Client: My target is a bacterial HTH cro/C1-type domain-containing protein, possibly just one domain of it, and my binder is a nanobody.

Target sequence: MHLKKIIQLVKDRRESLQVTQEALAELSGVGLRTLKQFESGKGNPTLSTVQHIADALGMEVTLTIKDLRTDQ

Starting nanobody: QVQLQESGGGLVAAGGSLRLSCAASGNLAAFYAMGWYRQAPGKERELVASITIWRDTNYADSVKGRFTISRDNAKNTVYLAMASLKPEDTAVYYCAAASFGGARRDRVSESSYQYWGQGTQVTVSS

This is the structural model for those sequences.
């Protein structure tokens, strides 16, 4: 999954919950500037940053093992 | 500072309806969870309903099907619609809010709430 897709999923979730960026920064403990950069696609977020944002929105960041039978 | 202001309490006949509101003001932009607790004279304070910022709800068995909790995240406001009221619903109703819910976000207990309102009296006459 591209970082751009992750950003869009986060933005969509935040907006559907009617949560402002300011509120998400408070809930996640991520700085407001960092969150704005993340959502604009201009940041280089750490995995920890993405996890904190996801947790605050009731989302989970996971890894899955590829199924080599069905992969490209 | 965070302050919670309840409104909508009062006296109502059995079978009637009330709608409680609680608006949060202060320096926090959002709350992980908001809820309503109640305490009748001589009884322990008990959960009535809670709602997370993700709109997951929880209700006491005694109010399921009669009460509905909702929230407006843009206004930092929580509501409790109370229908089919009974004399045993008579109590002081407290609004509560939690700014962060620890490691198990699906297990919000009374001790998770850092902010409490002054309470509003609901009296249901027979």
């Amino acid at each position: 999954m591209h970082l751009k897709k992750i950003i869009q999923l986060v933005k969509d979730r935040r907006e559907s919950l009617q949560v402002t960026q300011e509120a998400l920064a408070e809930l996640s403990g991520v700085g407001l500037r960092t969150l704005k950069q993340f959502e604009s696609g201009k940041g280089n977020p750490t995995l920890s940053t993405v996890q904190h944002i996801a947790d605050a929105l009731g989302m989970e960041v996971t890894l899955t093992i590829k199924d080599l039978r069905t992969d490209q | 500072q965070v302050q919670l202001q309840e409104s909508g309490g009062g006296l109502v006949a059995a079978g009637g309806s009330l709608r409680l509101s609680c608006a949060a003001s202060g320096n926090l932009a959002a709350f992980y969870a908001m809820g309503w607790y109640r305490q009748a004279p001589g009884k322990e304070r008990e959960l009535v309903a809670s709602i997370t910022i993700w709109r997951d709800t929880n209700y006491a068995d005694s109010v399921k099907g009669r009460f509905t909790i909702s929230r407006d995240n843009a206004k930092n406001t929580v509501y409790l619609a109370m229908a089919s009221l009974k004399p045993e619903d008579t109590a002081v109703y407290y609004c509560a809010a939690a700014s962060f819910g620890g490691a198990r976000r699906d297990r919000v207990s009374e001790s998770s709430y850092q902010y409490w309102g002054q309470g509003t009296q609901v009296t249901v006459s027979s």

What is the site like?

Consultant: It spans the target's Arg13, Ser16 to Thr20, Glu22, Ala23, Glu26 to Gly29 and Asp55 to Gly58, mixing helix with loop and hydrophobic with polar side chains. Numbering is sequential along each chain, with no antibody scheme. All structures and binding effects here are model predictions, and experiments might show otherwise.

Client: What does F100P do in the nanobody's CDR3?

Consultant: The predicted effect is positive, and it is carried forward. Phe100 only grazes the target's Leu27, whereas proline rests against it and may also stiffen the loop. Elsewhere, binder Leu28 reaches target Ala23 and binder Arg55 bonds to the target's Ser16 backbone, while binder Ala29 and Ala30 lose their packing.

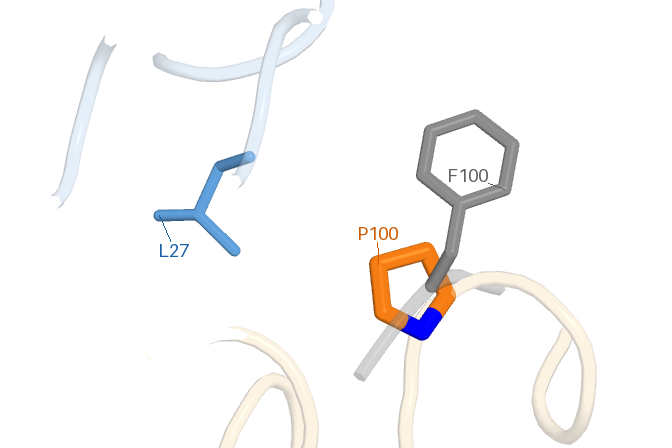
F100P beside target Leu27, with the old side chain gray, the new one orange and target residues blue. Only one of the repeated predictions is pictured each time, with dashes for its possible hydrogen bonds; some don't hold up in repeat predictions, and the text doesn't count them.

Client: And W54Q, in CDR2?

Consultant: The modelled interaction gets much weaker, with no reliable binding pose. Trp54 lies against the target's Ala56, Leu57 and Gly58 and hydrogen-bonds to the Ala56 backbone. Glutamine can donate a hydrogen bond too, so the broad aromatic surface is probably what it fails to replace.

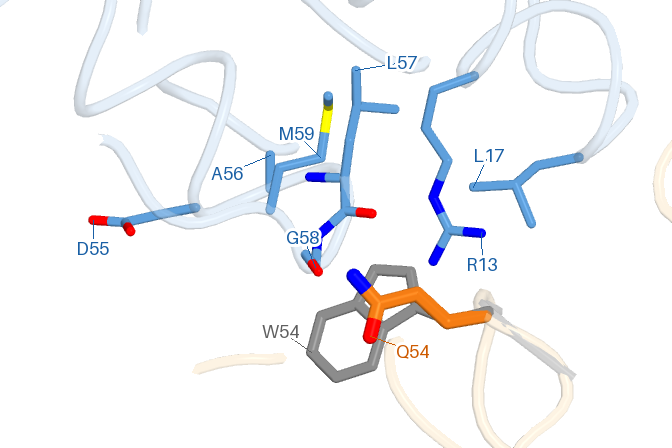
W54Q laid onto the earlier pose, near target Ala56, Leu57 and Gly58.

Client: What about A30V, in CDR1?

Consultant: It is predicted to be harmless, but no improvement, so it is not kept. Valine reaches the target's Ala23 and Leu27, where alanine has no lasting contact. Binder Leu28 leaves Ala23, however, so one hydrophobic contact may simply replace another.

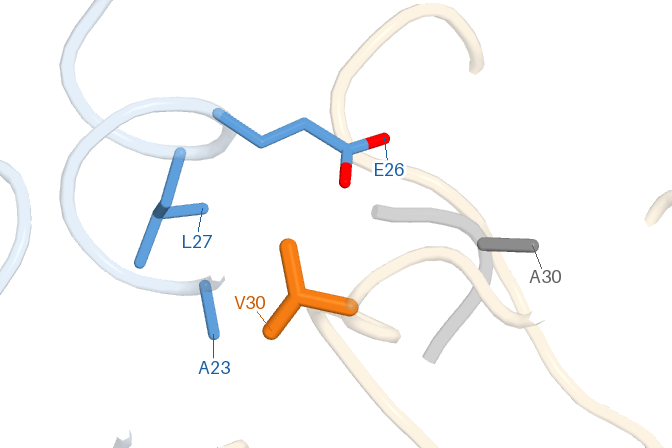
A30V near target Ala23, Glu26 and Leu27, with the old binder laid onto the new pose.

Client: Suppose A30V comes with R55Y, in CDR2?

Consultant: Predicted binding is about the same, and the best design so far stands. Val30 makes the same trade. Arg55 hydrogen-bonds to the target's Ser16 backbone and Gln18, while tyrosine bonds to the Leu17 backbone instead. Both lean on Leu17, so the exchange looks roughly even.

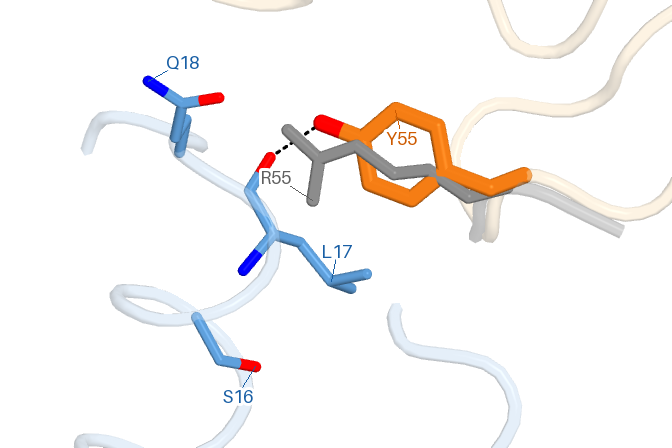
R55Y beside target Ser16, Leu17 and Gln18.

Client: How do N27K, Y32M and W54H fare together?

Consultant: This candidate is a far poorer predicted binder, with no dependable placement. In CDR1, Asn27 only brushes target Glu26, while Tyr32 rests on target Leu27. Replacing Trp54 with the smaller histidine is a plausible cause, given the glutamine result, but the three effects cannot be separated.

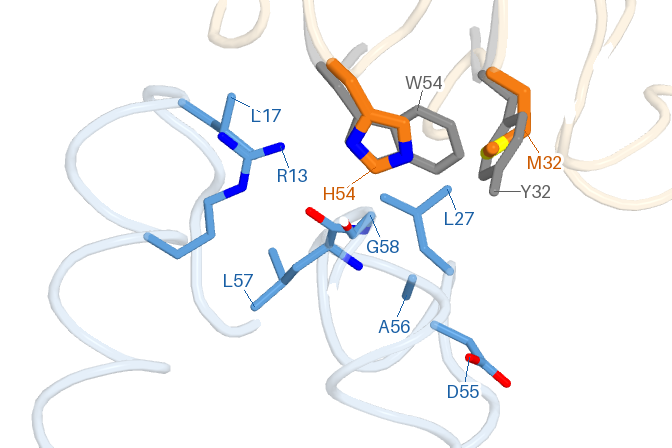
W54H and Y32M laid onto the earlier pose, near target Leu27, Ala56, Leu57 and Gly58.

Client: What happens with A29S, I53V and R55Y?

Consultant: The modelled interaction gets much stronger, making this the best design so far. In CDR1, Ala29 has only glancing contacts, but serine sits against the target's Ala23 and hydrogen-bonds to Glu26 through both backbone and hydroxyl. In CDR2, Ile53 touches target Val19, whereas valine meets Leu27, and Tyr55 again engages the target's Leu17. Binder Ala30 regains its packing, though Leu28 loses its own and Trp54 loses its hydrogen bond. R55Y brought no gain earlier, which hints at the other two substitutions without isolating either.

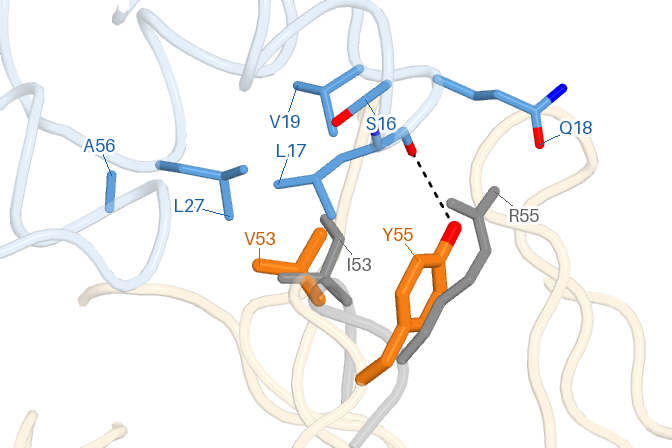
R55Y and I53V among target Leu17, Gln18, Val19 and Leu27.

Client: And A30G with F31M, both in CDR1?

Consultant: The pair is predicted to be harmful. Glycine lacks the methyl group that Ala30 sets against the target's Ala23 and Leu27, and may loosen the loop. Binder position 31 only skims Leu27 with either side chain, so the contacts point toward the glycine, though it is not tested alone.

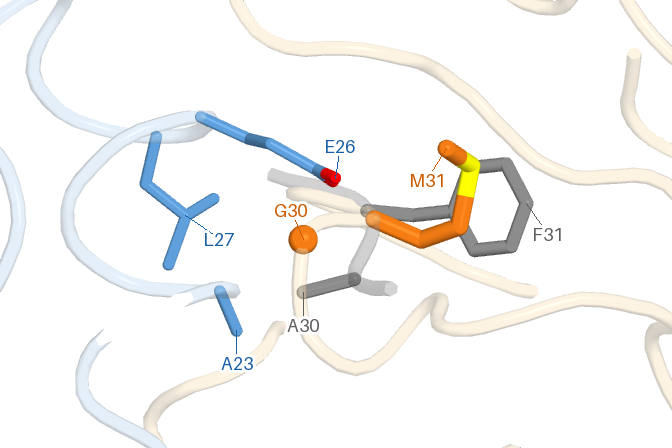
A30G and F31M near target Ala23, Glu26 and Leu27.

Client: What does N27I do, in the same loop?

Consultant: The predicted effect is strongly negative. Asn27's faint contact with target Glu26 disappears, and binder Val53 comes off target Leu27. Those changes hardly explain so large a drop. Asparagine may help shape CDR1 in a way that isoleucine cannot.

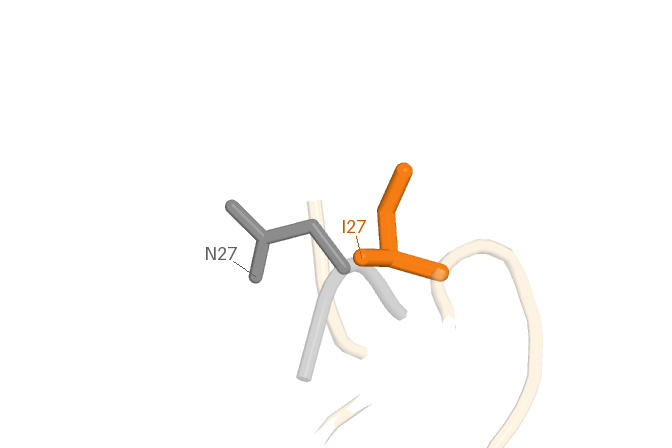
N27I, with no target residue close enough to be drawn.

Client: How about A30V with Y32W?

Consultant: This is expected to be a stronger binder, and both substitutions stay. Val30 covers the target's Ala23 and Leu27 as alanine does, and Trp32, like tyrosine here, just grazes Leu27. The gain may be indirect: binder Trp54 recovers its bond to the target's Ala56 backbone while leaving Leu17, Tyr55 bonds to target Gln18, and Arg105 to the target's Leu27 backbone.

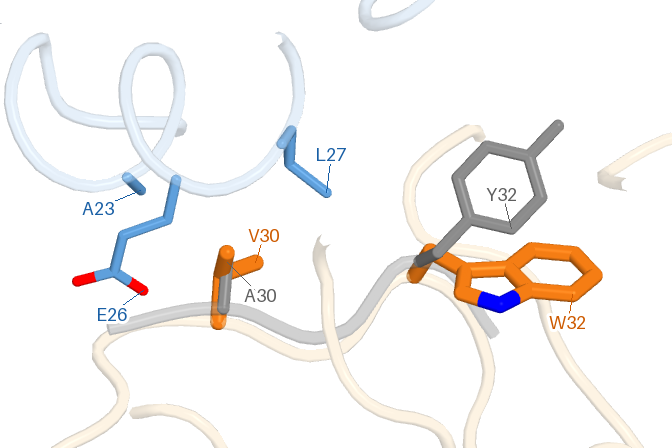
A30V and Y32W near target Ala23, Glu26 and Leu27.

Client: And L28Y, also in CDR1?

Consultant: The predicted effect is neutral, so it is not adopted here. Leucine and tyrosine both make only marginal contact with the target's Glu26, which suggests the ring has little to work with.

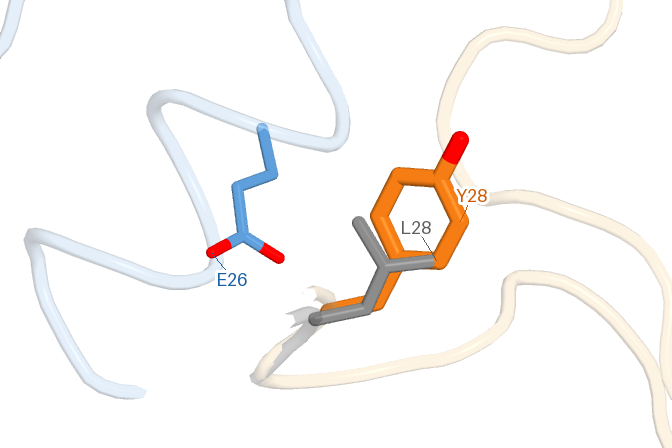
L28Y beside target Glu26.

Client: What if L28Y joins W32F and, in CDR3, G101A and G102A?

Consultant: The combination is predicted to be helpful and becomes the best design so far. Phe32 settles against target Leu27, which tryptophan only skims. Tyr28 stays peripheral and neither alanine holds the target, but replacing glycines may steady CDR3. Binder Arg104 now bonds to the target's Glu26 and Leu27 backbones and lies against Ser28, while the new Tyr55 and Arg105 bonds lapse. No single substitution can take the credit.

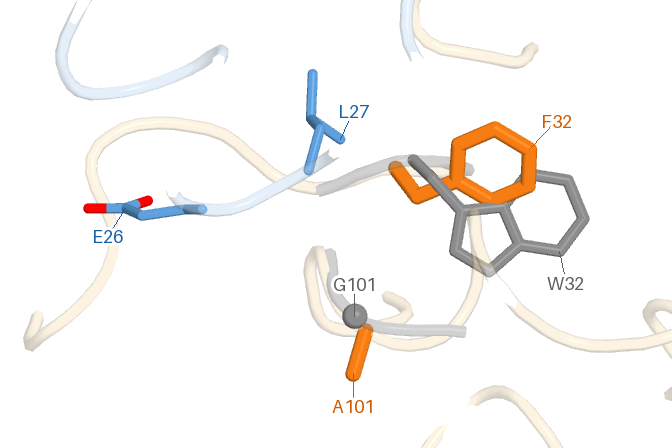
W32F and G101A near target Glu26 and Leu27.

Client: What do Y28K, Y55H and R104T do?

Consultant: They give a much poorer predicted binder. Thr104 loses all of arginine's contacts, probably for lack of reach. His55 keeps just a light touch on target Leu17, without tyrosine's hydrogen bond, and binder Phe32 leaves target Leu27. Lys28 remains marginal, so the other two substitutions are likelier causes.

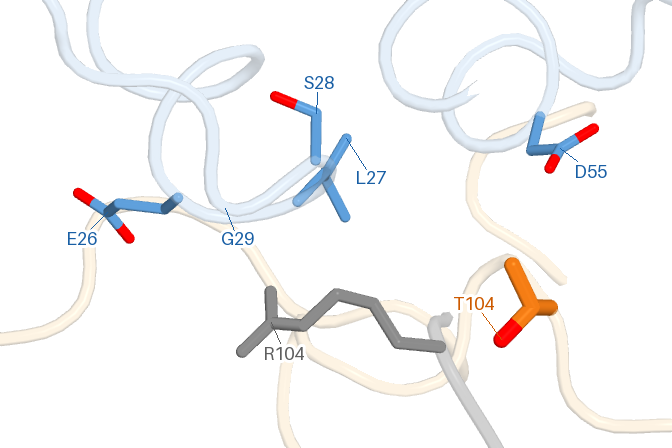
R104T near target Glu26, Leu27, Ser28 and Asp55.

Client: And S29G, F32Q, Y55D and P100I together?

Consultant: The predicted effect is severely negative, and no trustworthy pose emerges. Each replaced residue has a target partner: Ser29 bonds to Glu26, Phe32 meets Leu27, Tyr55 holds Leu17, and Pro100 touches Glu26 and Leu27. Losing a hydroxyl, two aromatic rings and proline's rigidity at once leaves the cause unresolved.

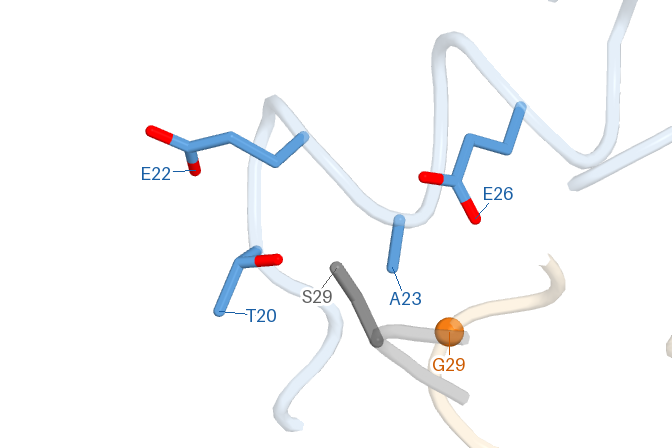
S29G near target Thr20, Glu22, Ala23 and Glu26.

Client: What about F32I alone?

Consultant: The modelled interaction gets far weaker. Isoleucine still contacts the target's Leu27, but binder Val53 loses that residue, and binder Arg104 loses its bond to target Glu26 and its contact with Ser28. Hydrophobicity alone seems insufficient: a flat ring here may help arrange the neighboring loops.

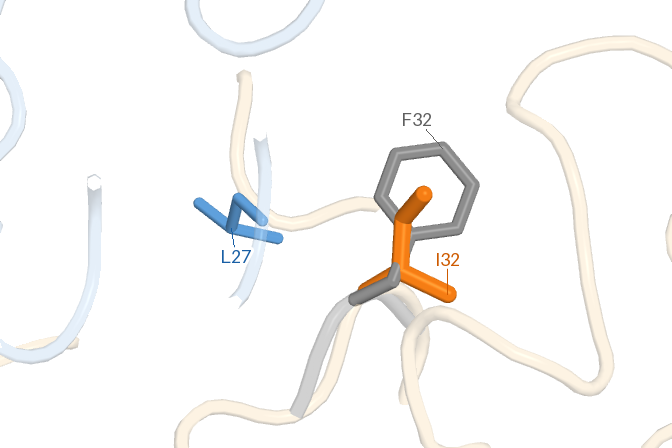
F32I beside target Leu27.

Client: How do V53I, Y55R, A103M and D106R fare?

Consultant: This candidate is expected to be a much weaker binder. Ile53 adds target Val19, Met103 adds target Ala56, and Arg55 recovers its bonds to target Ser16 and Gln18. Binder position 106 stays clear of the target. Yet binder Phe32 loses target Leu27, and Pro100 and Arg104 lose their hold on target Glu26. The bulkier side chains may disturb the fit around that helix.

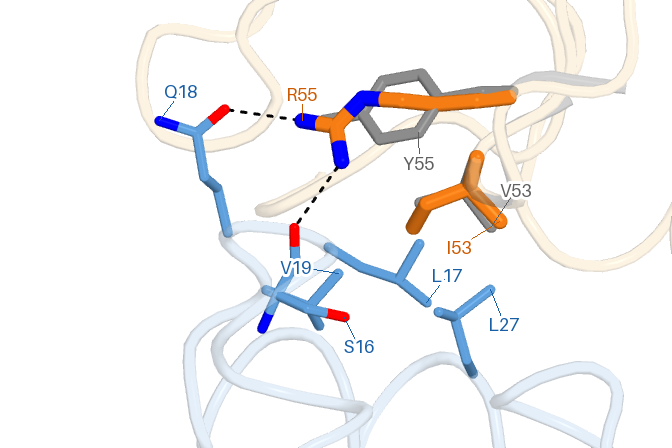
Y55R and V53I among target Ser16, Leu17, Gln18, Val19 and Leu27.

Client: And P100N on its own?

Consultant: It is predicted to be harmful. Asparagine gives up proline's contacts with the target's Glu26 and Leu27, and binder Arg104 also detaches. That suggests proline both supplies a compact nonpolar surface and holds CDR3 in a useful shape.

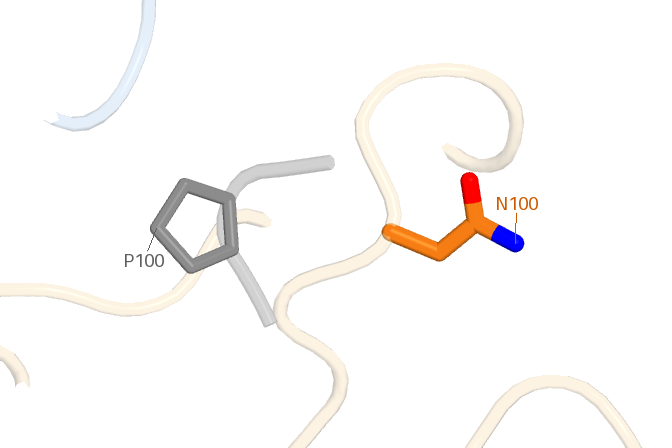
P100N, with the old binder laid onto the new pose and no target residue close enough to be drawn.

Client: What happens with Y55F, P100L and R104E?

Consultant: The predicted effect is negative. Phe55 still lies against target Leu17 but has no hydroxyl to bond with its backbone. Neither Leu100 nor Glu104 keeps a stable contact, and binder Phe32 leaves target Leu27. Glutamate cannot donate arginine's hydrogen bonds, although its share of the loss is uncertain.

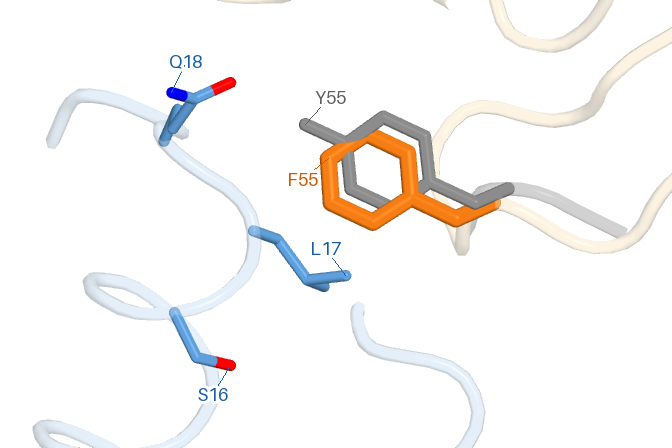
Y55F beside target Ser16, Leu17 and Gln18.

Client: And Y55G, A103R, R104H and D106P?

Consultant: Together they make a poorer predicted binder. Arg103 bonds to the target's Leu27 backbone and reaches Ala56, but Gly55 and His104 lose their predecessors' contacts, Pro106 makes none, and binder Phe32 again leaves Leu27. An arginine one position earlier apparently does not offset those losses.

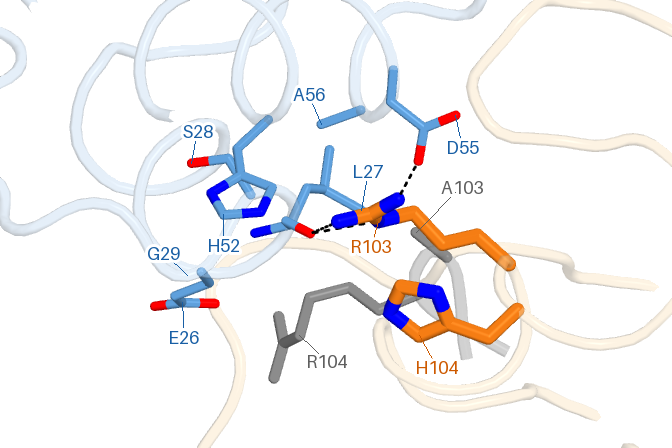
A103R and R104H near target Glu26, Leu27, Ser28 and Ala56.

Client: Which design comes out best overall?

Consultant: The one carrying L28Y, A29S, A30V, Y32F, I53V, R55Y, F100P, G101A and G102A relative to the start. It is expected to be a much stronger binder than the original, and its modelled interface is confident.

Final sequence: QVQLQESGGGLVAAGGSLRLSCAASGNYSVFFAMGWYRQAPGKERELVASITVWYDTNYADSVKGRFTISRDNAKNTVYLAMASLKPEDTAVYYCAAASPAAARRDRVSESSYQYWGQGTQVTVSS

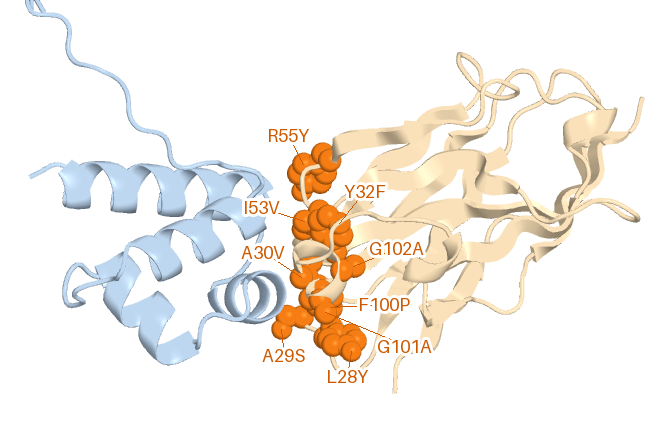
The final complex, target pale blue and binder pale orange, with side chains that differ from the start as orange spheres.

Client: So what does this target want from a binder?

Consultant: The predictions favor a close hydrophobic fit around the target's Leu27, supplied by binder Val30, Phe32, Val53, Pro100 and Ala103. An aromatic ring at 32 and proline at 100 have direct support from single substitutions, as does Trp54, which covers the target's Ala56 to Gly58.

They also favor hydrogen-bond donors around that patch: binder Ser29 to target Glu26, Arg104 to the target's Glu26 and Leu27 backbones, and Tyr55 and framework Asn73 to its Leu17 backbone. That evidence is less direct, since positions 29, 55 and 104 change only in combinations and 73 never changes.

Binder position 28 accepts leucine or tyrosine. The predictions argue against replacing Trp54, putting isoleucine at 27 or 32 or asparagine at 100, and, less certainly, glycine at 30 or a shorter side chain at 104. They also discourage adding bulk for new contacts when the fit around the target's Glu26 and Leu27 suffers.